Researcher: The target is the accessory Sec system glycosyltransferase GtfB from Lactobacillus equicursoris, possibly one domain of it. Here are the two sequences.
Target: MSFAMINLFFEYTEKSQDLESSLKAAGYQHPTVVIKDNGFLPSDVESPLKYFLQAAGSKFQGRPRYFNEIDLPEYWEIKANAQSGEVLNHGQQRGRIKYWKNDRKRLVSEVSWLDEQGRVRIIDHYNQWGWKYAVTSCDKAGNQAMTSYFADNGQEVLIQNHFTGDYTYNAPDGKIYNFTSLNQLTAYI
Starting design, a 65-residue minibinder: FKIKDPSMSDEQREVFETMIRKFARLGYTRVRLPYLAPPPDSEDPDDEDDRVLRVLDVELTEEDQ

Folding the sequences together gives this model.
Amino acid sequence: MSFAMINLFFEYTEKSQDLESSLKAAGYQHPTVVIKDNGFLPSDVESPLKYFLQAAGSKFQGRPRYFNEIDLPEYWEIKANAQSGEVLNHGQQRGRIKYWKNDRKRLVSEVSWLDEQGRVRIIDHYNQWGWKYAVTSCDKAGNQAMTSYFADNGQEVLIQNHFTGDYTYNAPDGKIYNFTSLNQLTAYI
Amino acid sequence: FKIKDPSMSDEQREVFETMIRKFARLGYTRVRLPYLAPPPDSEDPDDEDDRVLRVLDVELTEEDQ
Repeated sequence: MSFAMINLFFEYTEKSQDLESSLKAAGYQHPTVVIKDNGFLPSDVESPLKYFLQAAGSKFQGRPRYFNEIDLPEYWEIKANAQSGEVLNHGQQRGRIKYWKNDRKRLVSEVSWLDEQGRVRIIDHYNQWGWKYAVTSCDKAGNQAMTSYFADNGQEVLIQNHFTGDYTYNAPDGKIYNFTSLNQLTAYI
Repeated sequence: FKIKDPSMSDEQREVFETMIRKFARLGYTRVRLPYLAPPPDSEDPDDEDDRVLRVLDVELTEEDQ
């Protein structure tokens, strides 16, 4: 009688979590796949990124970073409150810290690094296990250019070119795969 | 299989169709597809905070597998 059902999300937001929580409370517990990983998907939720990171040997162990645990240059300072943080060097703002959820826990989702004109040039992405799993570069106009994704050991696993839509996958056997779209990358797995 | 929901972007549609075919080959018989869309009559369709959750429920057949 029970046939296999699966939930498939493109993105996973608070509304997505609310829906899944309601389904589970009603007794519907089905597998879930999310296409665009946000670094904080529940442990029982799968994504293409988790697939690639798992293939690279990531352990998915640890805890989120608190605002004062980010990677930063020696002697740079953090000034933070419950809503956000900033990184300072000699009183000049060099970075901004974005938390995962506005829940007063100060868990880091992103750190945006600024040039001397205050423009975001690099975004570090931290995940629920506490490693910097992605780095995004931005041009001077504020457009995202490339995102590199990293396993917990620092190996670059996947590279996204935002201008072309291309993805490059560095497989654990040393082979390099090139995809011209998210759909093509999805078809691979 | 083709999704005919105009509120879904082309990228979402293509990826969903690809994944649905994969799930059919794996033996799944139903796929629930929650996705975010602008509300009807939205004045700012790019406002991510203004998006609403829509749900498509797709039943898979032997021909989809």
Where does the binder sit?

Modeller: Against the target's edge strand A4-F9, the loop after it (F10, E11, T13) and two helical patches, K15-L23 and L182-A187. The binder's first helix lays V15, F16, M19 and F23 over target residues such as L8, I35 and T186. Its first strand, from R30, pairs with the target strand main chain to main chain, and R51 and L53 reach K15. All of this, structures and outcomes alike, is computed; nothing here has been measured.

Researcher: Good or bad for predicted binding: M19→S/F23→K?

Modeller: Bad, by a large margin in the predictions, so the starting design remains the template. Both residues are on the helix face against the target: M19 touches L8, I35 and T186, while F23 fills a pocket of I6, L8 and V33. The variant's pose is too uncertain to read new contacts. A likely reason is that a small polar serine and a charged lysine replace greasy side chains on a greasy surface. The two swaps can't be separated.

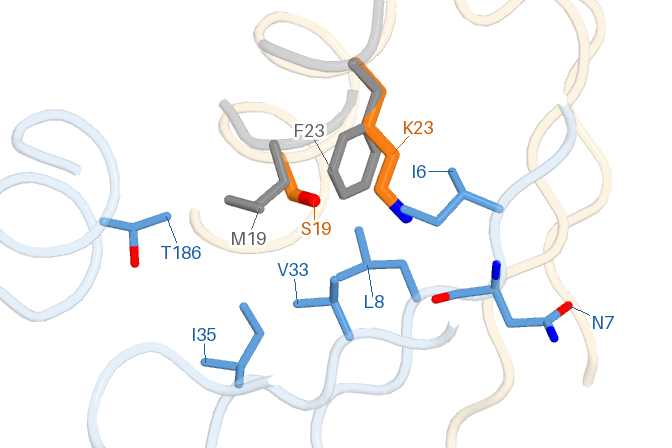
M19→S/F23→K laid onto the earlier design's pose, near target residues I6, L8, V33, I35 and T186, with the old side chains gray, the new ones orange and the target's residues blue. Throughout, dashed lines are the polar contacts of just the one model drawn; only those that persist from model to model count as bonds in the text.

Researcher: Can the Q12→E/F23→G variant out-bind the template?

Modeller: No, it is predicted to fall far short, and the template stays. Q12, on the first helix, rests against the target's F10; F23 sits on I6, L8 and V33. Again the model gives no trustworthy pose. Glycine has no side chain to cover those three residues, which probably hurts, though Q12→E may contribute too.

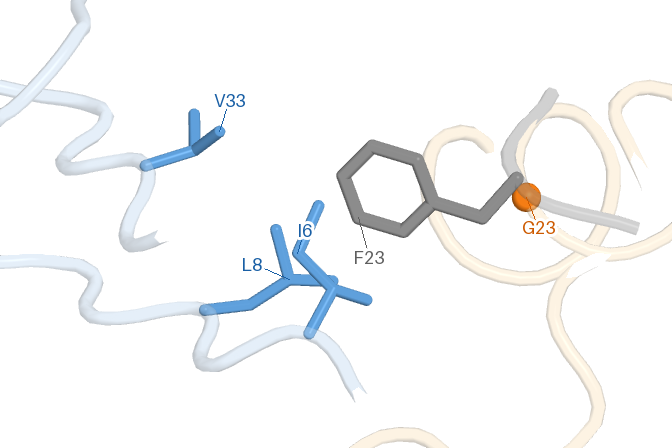
F23→G beside target residues I6, L8 and V33.

Researcher: We are deciding which designs to keep. Should F16→Y bind worse than the template?

Modeller: Yes, worse, according to the predictions; the template is unchanged. F16, on the helix, lies against L8, F9 and F10 of the target. Y16 keeps all three and adds a side-chain hydrogen bond to the main chain of F10. The extra bond doesn't pay off in the prediction, perhaps because the polar hydroxyl is poorly suited to such hydrophobic company.

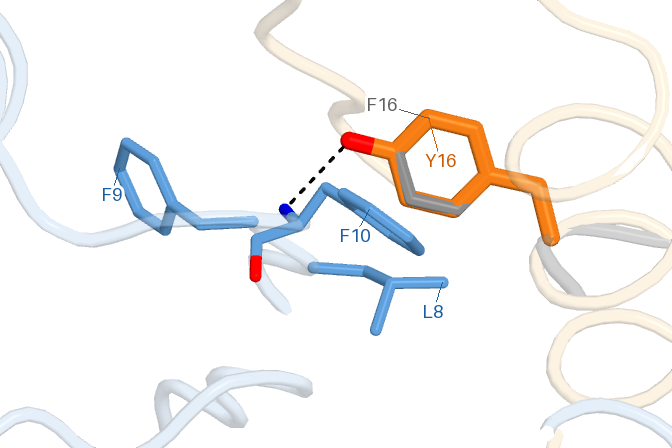
F16→Y beside target residues L8, F9 and F10.

Researcher: Is E14→V/D49→E deleterious to binding?

Modeller: No, it is predicted to be neutral, so the template stays. E14, on the helix, touches the target's N183, and V14 still does. D49, in the loop before R51, has only a marginal contact with K15, and E49 has no lasting one. The design also loses the salt bridge between binder R51 and target E11. Seemingly neither charge matters much here.

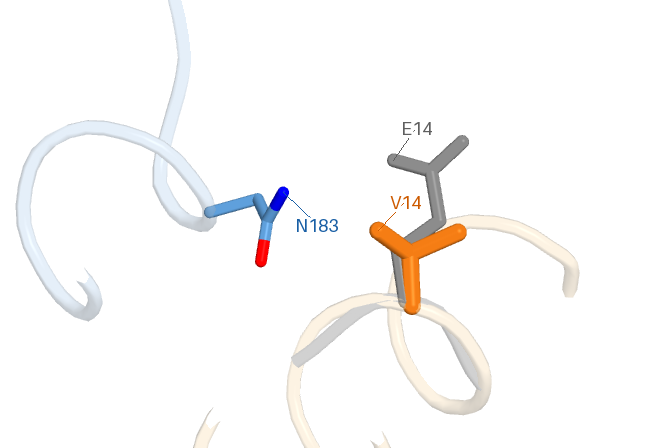
E14→V beside target residue N183.

Researcher: Is this binder improved by T29→F?

Modeller: It appears not; predicted binding worsens greatly, and the template holds. T29 is in the loop leading into the first strand. It pairs main chain to main chain with A4, its side chain also hydrogen-bonds A4's main chain, and it touches F3. F29 keeps the main-chain pairing but loses the side-chain bond and the F3 contact. Phenylalanine's side chain has no hydrogen-bonding group, which may be the cost.

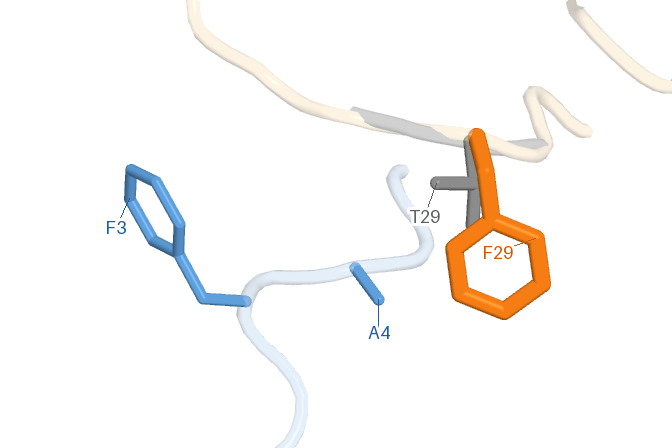
T29→F beside target residues F3 and A4.

Researcher: For my report, what is the expected effect of T18→R on binding?

Modeller: It is expected to diminish binding strongly, so the template stays. T18, mid-helix, hydrogen-bonds N183 and nestles against T186 and A187 on the target's helix. R18 keeps the N183 bond but loses T186. Its neighbours suffer as well: E14 loses N183, V15 loses T186 and M19 loses I35. Arginine is probably too big for this close-fitting spot.

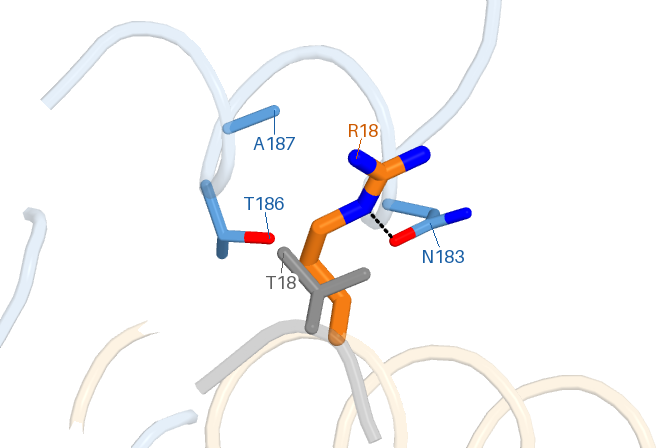
T18→R beside target residues N183, T186 and A187.

Researcher: Good or bad for predicted binding: R32→S/L53→W?

Modeller: Bad, again by a large margin in the predictions; the template is kept. R32, on the first strand, pairs with I6 and L8 through its main chain, while its side chain covers M5 and L23 and hydrogen-bonds N7. S32 keeps the pairing and touches N7, but no longer reaches M5 or L23. On the second strand, W53 holds K15 and L19 and adds F9, S16 and a side-chain bond to K15's main chain. The R51-E11 salt bridge goes. Serine's short side chain is a plausible culprit, but the swaps came together.

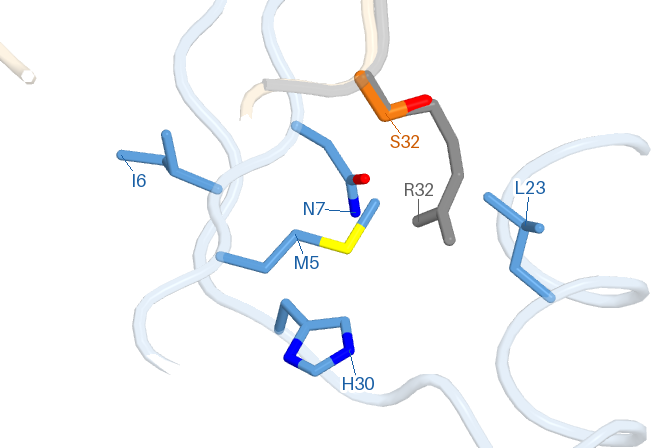
R32→S beside target residues M5, I6, N7, L23 and H30.

Researcher: Can the E14→D variant out-bind the template?

Modeller: No, it is predicted to tie, and the template stays. D14 is one carbon shorter, carries the same charge and still touches N183, so little changes at this helix position.

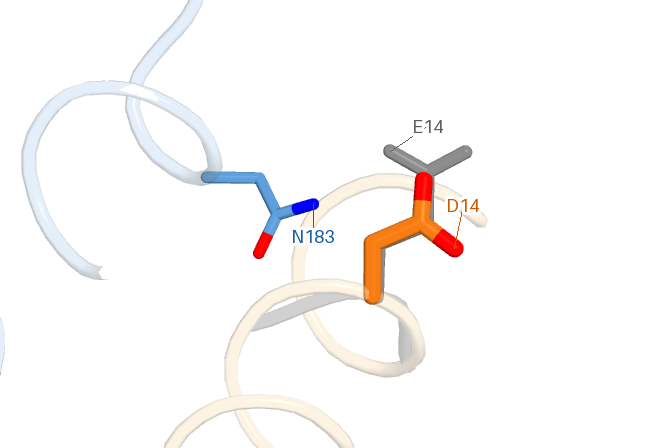
E14→D beside target residue N183.

Researcher: Should L33→A/L36→E bind worse than the template?

Modeller: No, it should bind better, by prediction, and it becomes the new template. Both sites are on the first strand. L33 touches L8, as does the smaller A33. L36 only grazes E11, T13 and K15, whereas E36 hydrogen-bonds T13. Some contacts disappear: V31 with I6, R32 with N7, and the R51-E11 salt bridge. A polar side chain may suit the polar surroundings of position 36 better than leucine, but the gain can't be assigned to either swap.

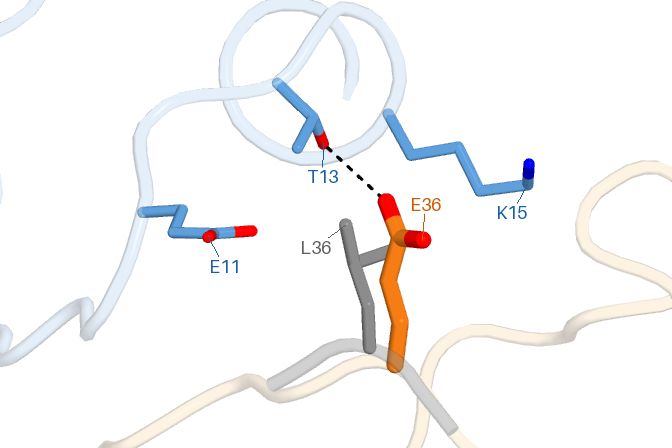
L36→E beside target residues E11, T13 and K15.

Researcher: On this new template, is R51→H deleterious to binding?

Modeller: No, it is predicted to be neutral; the template stays. In this model the loop residue R51 has already lost its salt bridge and makes only a glancing contact with K15. H51 does the same, so there is little to lose.

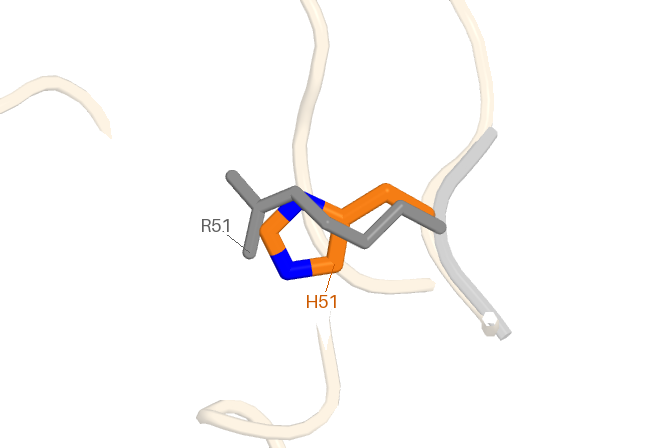
R51→H, with no target residue close enough to be drawn.

Researcher: Is the binder improved by P34→V?

Modeller: It appears so; binding is predicted to be better, and V34 joins A33 and E36 in the template. P34, on the first strand, touches F9 and L19. V34 keeps both and adds main-chain hydrogen bonds with L8 and F10. Proline lacks the main-chain N-H that valine offers, which probably explains the gain. Nearby, V31 now meets I6 and L8, and E36's main chain bonds E11, while F16 loses F9 and A33 loses L8.

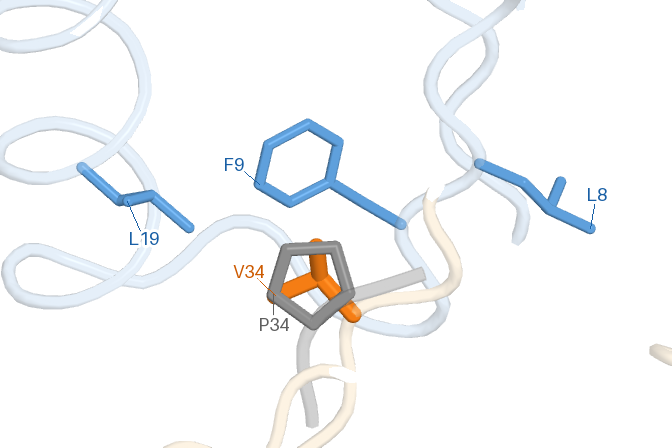
P34→V beside target residues L8, F9 and L19.

Researcher: What is the expected effect of R51→H on binding, now that V34 is in place?

Modeller: It is expected to have no effect, so the template stays. Here R51 does form a salt bridge with E11, and its main chain bonds K15. H51 keeps only the main-chain bond. The salt bridge seems to add little to predicted affinity.

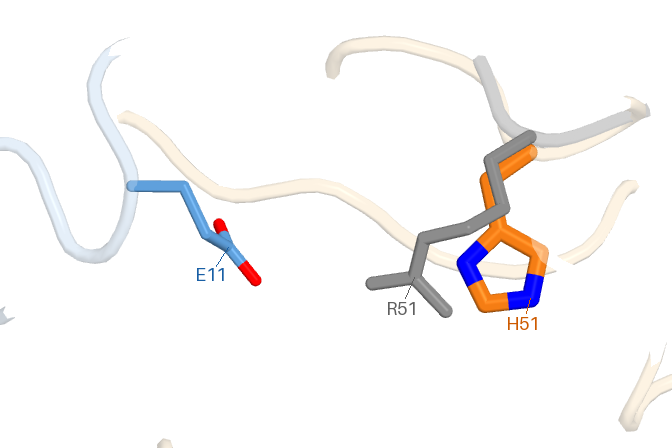
R51→H beside target residue E11.

Researcher: And E14→D on this template: good or bad for predicted binding?

Modeller: Neither good nor bad, and the template is unchanged. D14 keeps both the negative charge and the contact with N183, as it did on the earlier template.

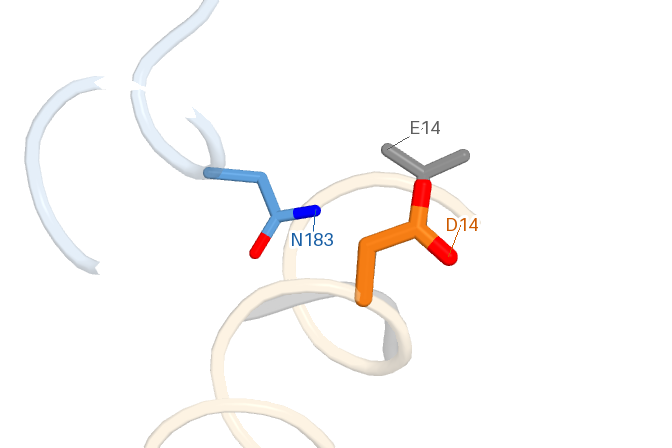
E14→D beside target residue N183, on the template carrying A33, V34 and E36.

Researcher: Can the R51→Y variant out-bind the template?

Modeller: No, the prediction is a tie, and the template stays. Y51 can't form the salt bridge with E11, yet the main-chain bond to K15 survives. That fits the idea that this loop contributes mainly through its main chain.

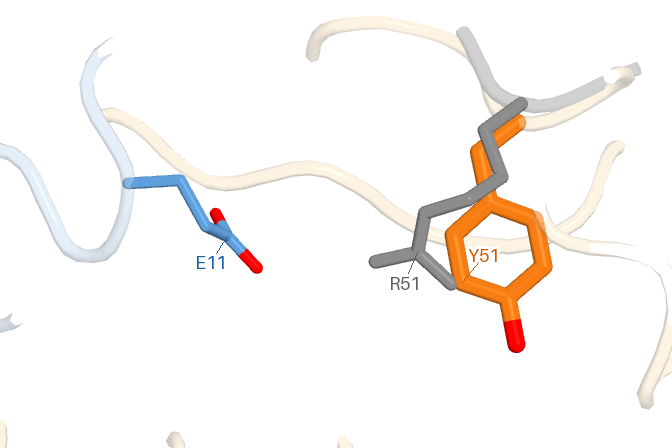
R51→Y beside target residue E11.

Researcher: Should E36→R bind worse than the template?

Modeller: No, about the same, by prediction; the template is kept. E36 bonds T13 and, through its main chain, E11. R36 keeps the main-chain bond and lies against E11, but loses T13. R51 loses both its bonds, to E11 and K15, and L53 loses S16. Arginine's attraction to the oppositely charged E11 may offset those losses.

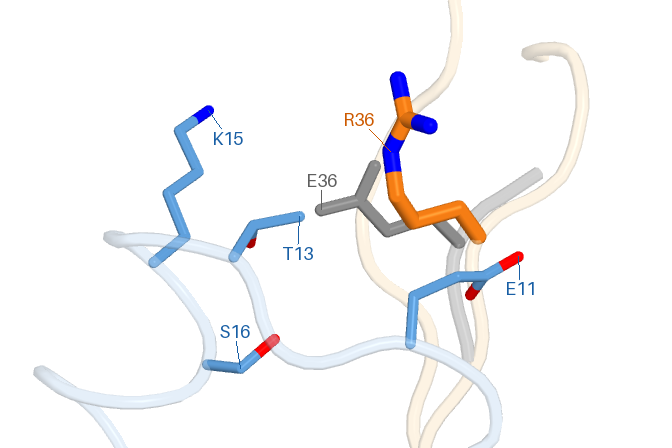
E36→R beside target residues E11, T13, K15 and S16.

Researcher: Is R30→Y deleterious to binding?

Modeller: No, it is predicted to be neutral, and the template stays. R30 opens the first strand, pairing with A4 and I6 through its main chain and touching F3 and M5. Y30 keeps every one of these contacts, so the arginine's charge seems unnecessary.

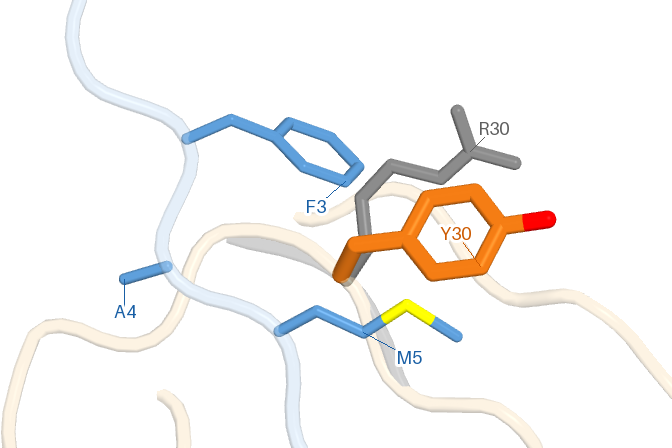
R30→Y beside target residues F3, A4 and M5.

Researcher: Is the binder improved by R32→M/E36→T?

Modeller: It appears not; predicted binding is about unchanged, and the template stands. M32 loses the side-chain bond to N7 but still touches it, along with M5 and L23, and keeps the strand pairing. T36 swaps its T13 contacts for E11. F16 regains F9, while R51 loses its salt bridge. Methionine is long enough to cover what arginine covered, which may be why little changes.

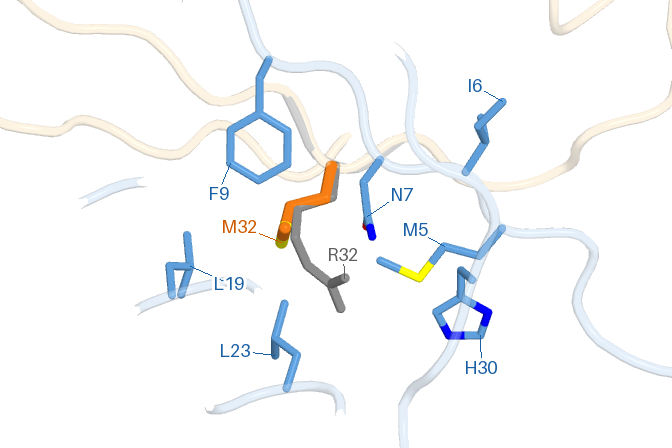
R32→M beside target residues M5, N7, F9, L19 and L23.

Researcher: Which design comes out on top?

Modeller: The start with L33→A, L36→E and P34→V, predicted to bind far better than the starting design.
Best design: FKIKDPSMSDEQREVFETMIRKFARLGYTRVRAVYEAPPPDSEDPDDEDDRVLRVLDVELTEEDQ

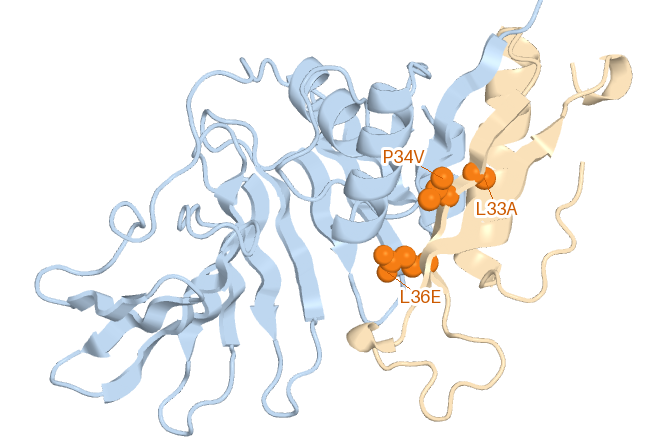
The whole complex, with the target pale blue, the binder pale orange and the side chains that differ from the start shown as orange spheres.

Researcher: So what does this target want from a binder?

Modeller: The predictions favor a greasy helix face and a well-paired strand.

On the helix, keep F16 as phenylalanine, since even tyrosine is predicted to cost binding. Large hydrophobic side chains look right at 19 and 23: both pairs that replaced F23 failed badly, though each included a second swap. Keep position 18 small and able to hydrogen-bond, as threonine is. Position 14 is forgiving.

On the strand, let the main chain pair with A4, I6, L8 and F10. Avoid proline at 34, where valine is the clearest single gain. Keep threonine at 29. At 32, a long side chain that covers M5 and L23 seems to matter more than charge; serine is suspect, though it was only seen alongside L53→W. Position 30 accepts arginine or tyrosine.

At 36, glutamate, arginine and threonine come out level, the last alongside R32→M, so a polar residue is reasonable, with no particular charge required. Whether A33 or E36 drove their shared gain remains open. At 51, don't count on the salt bridge to E11: histidine and tyrosine do as well in the predictions.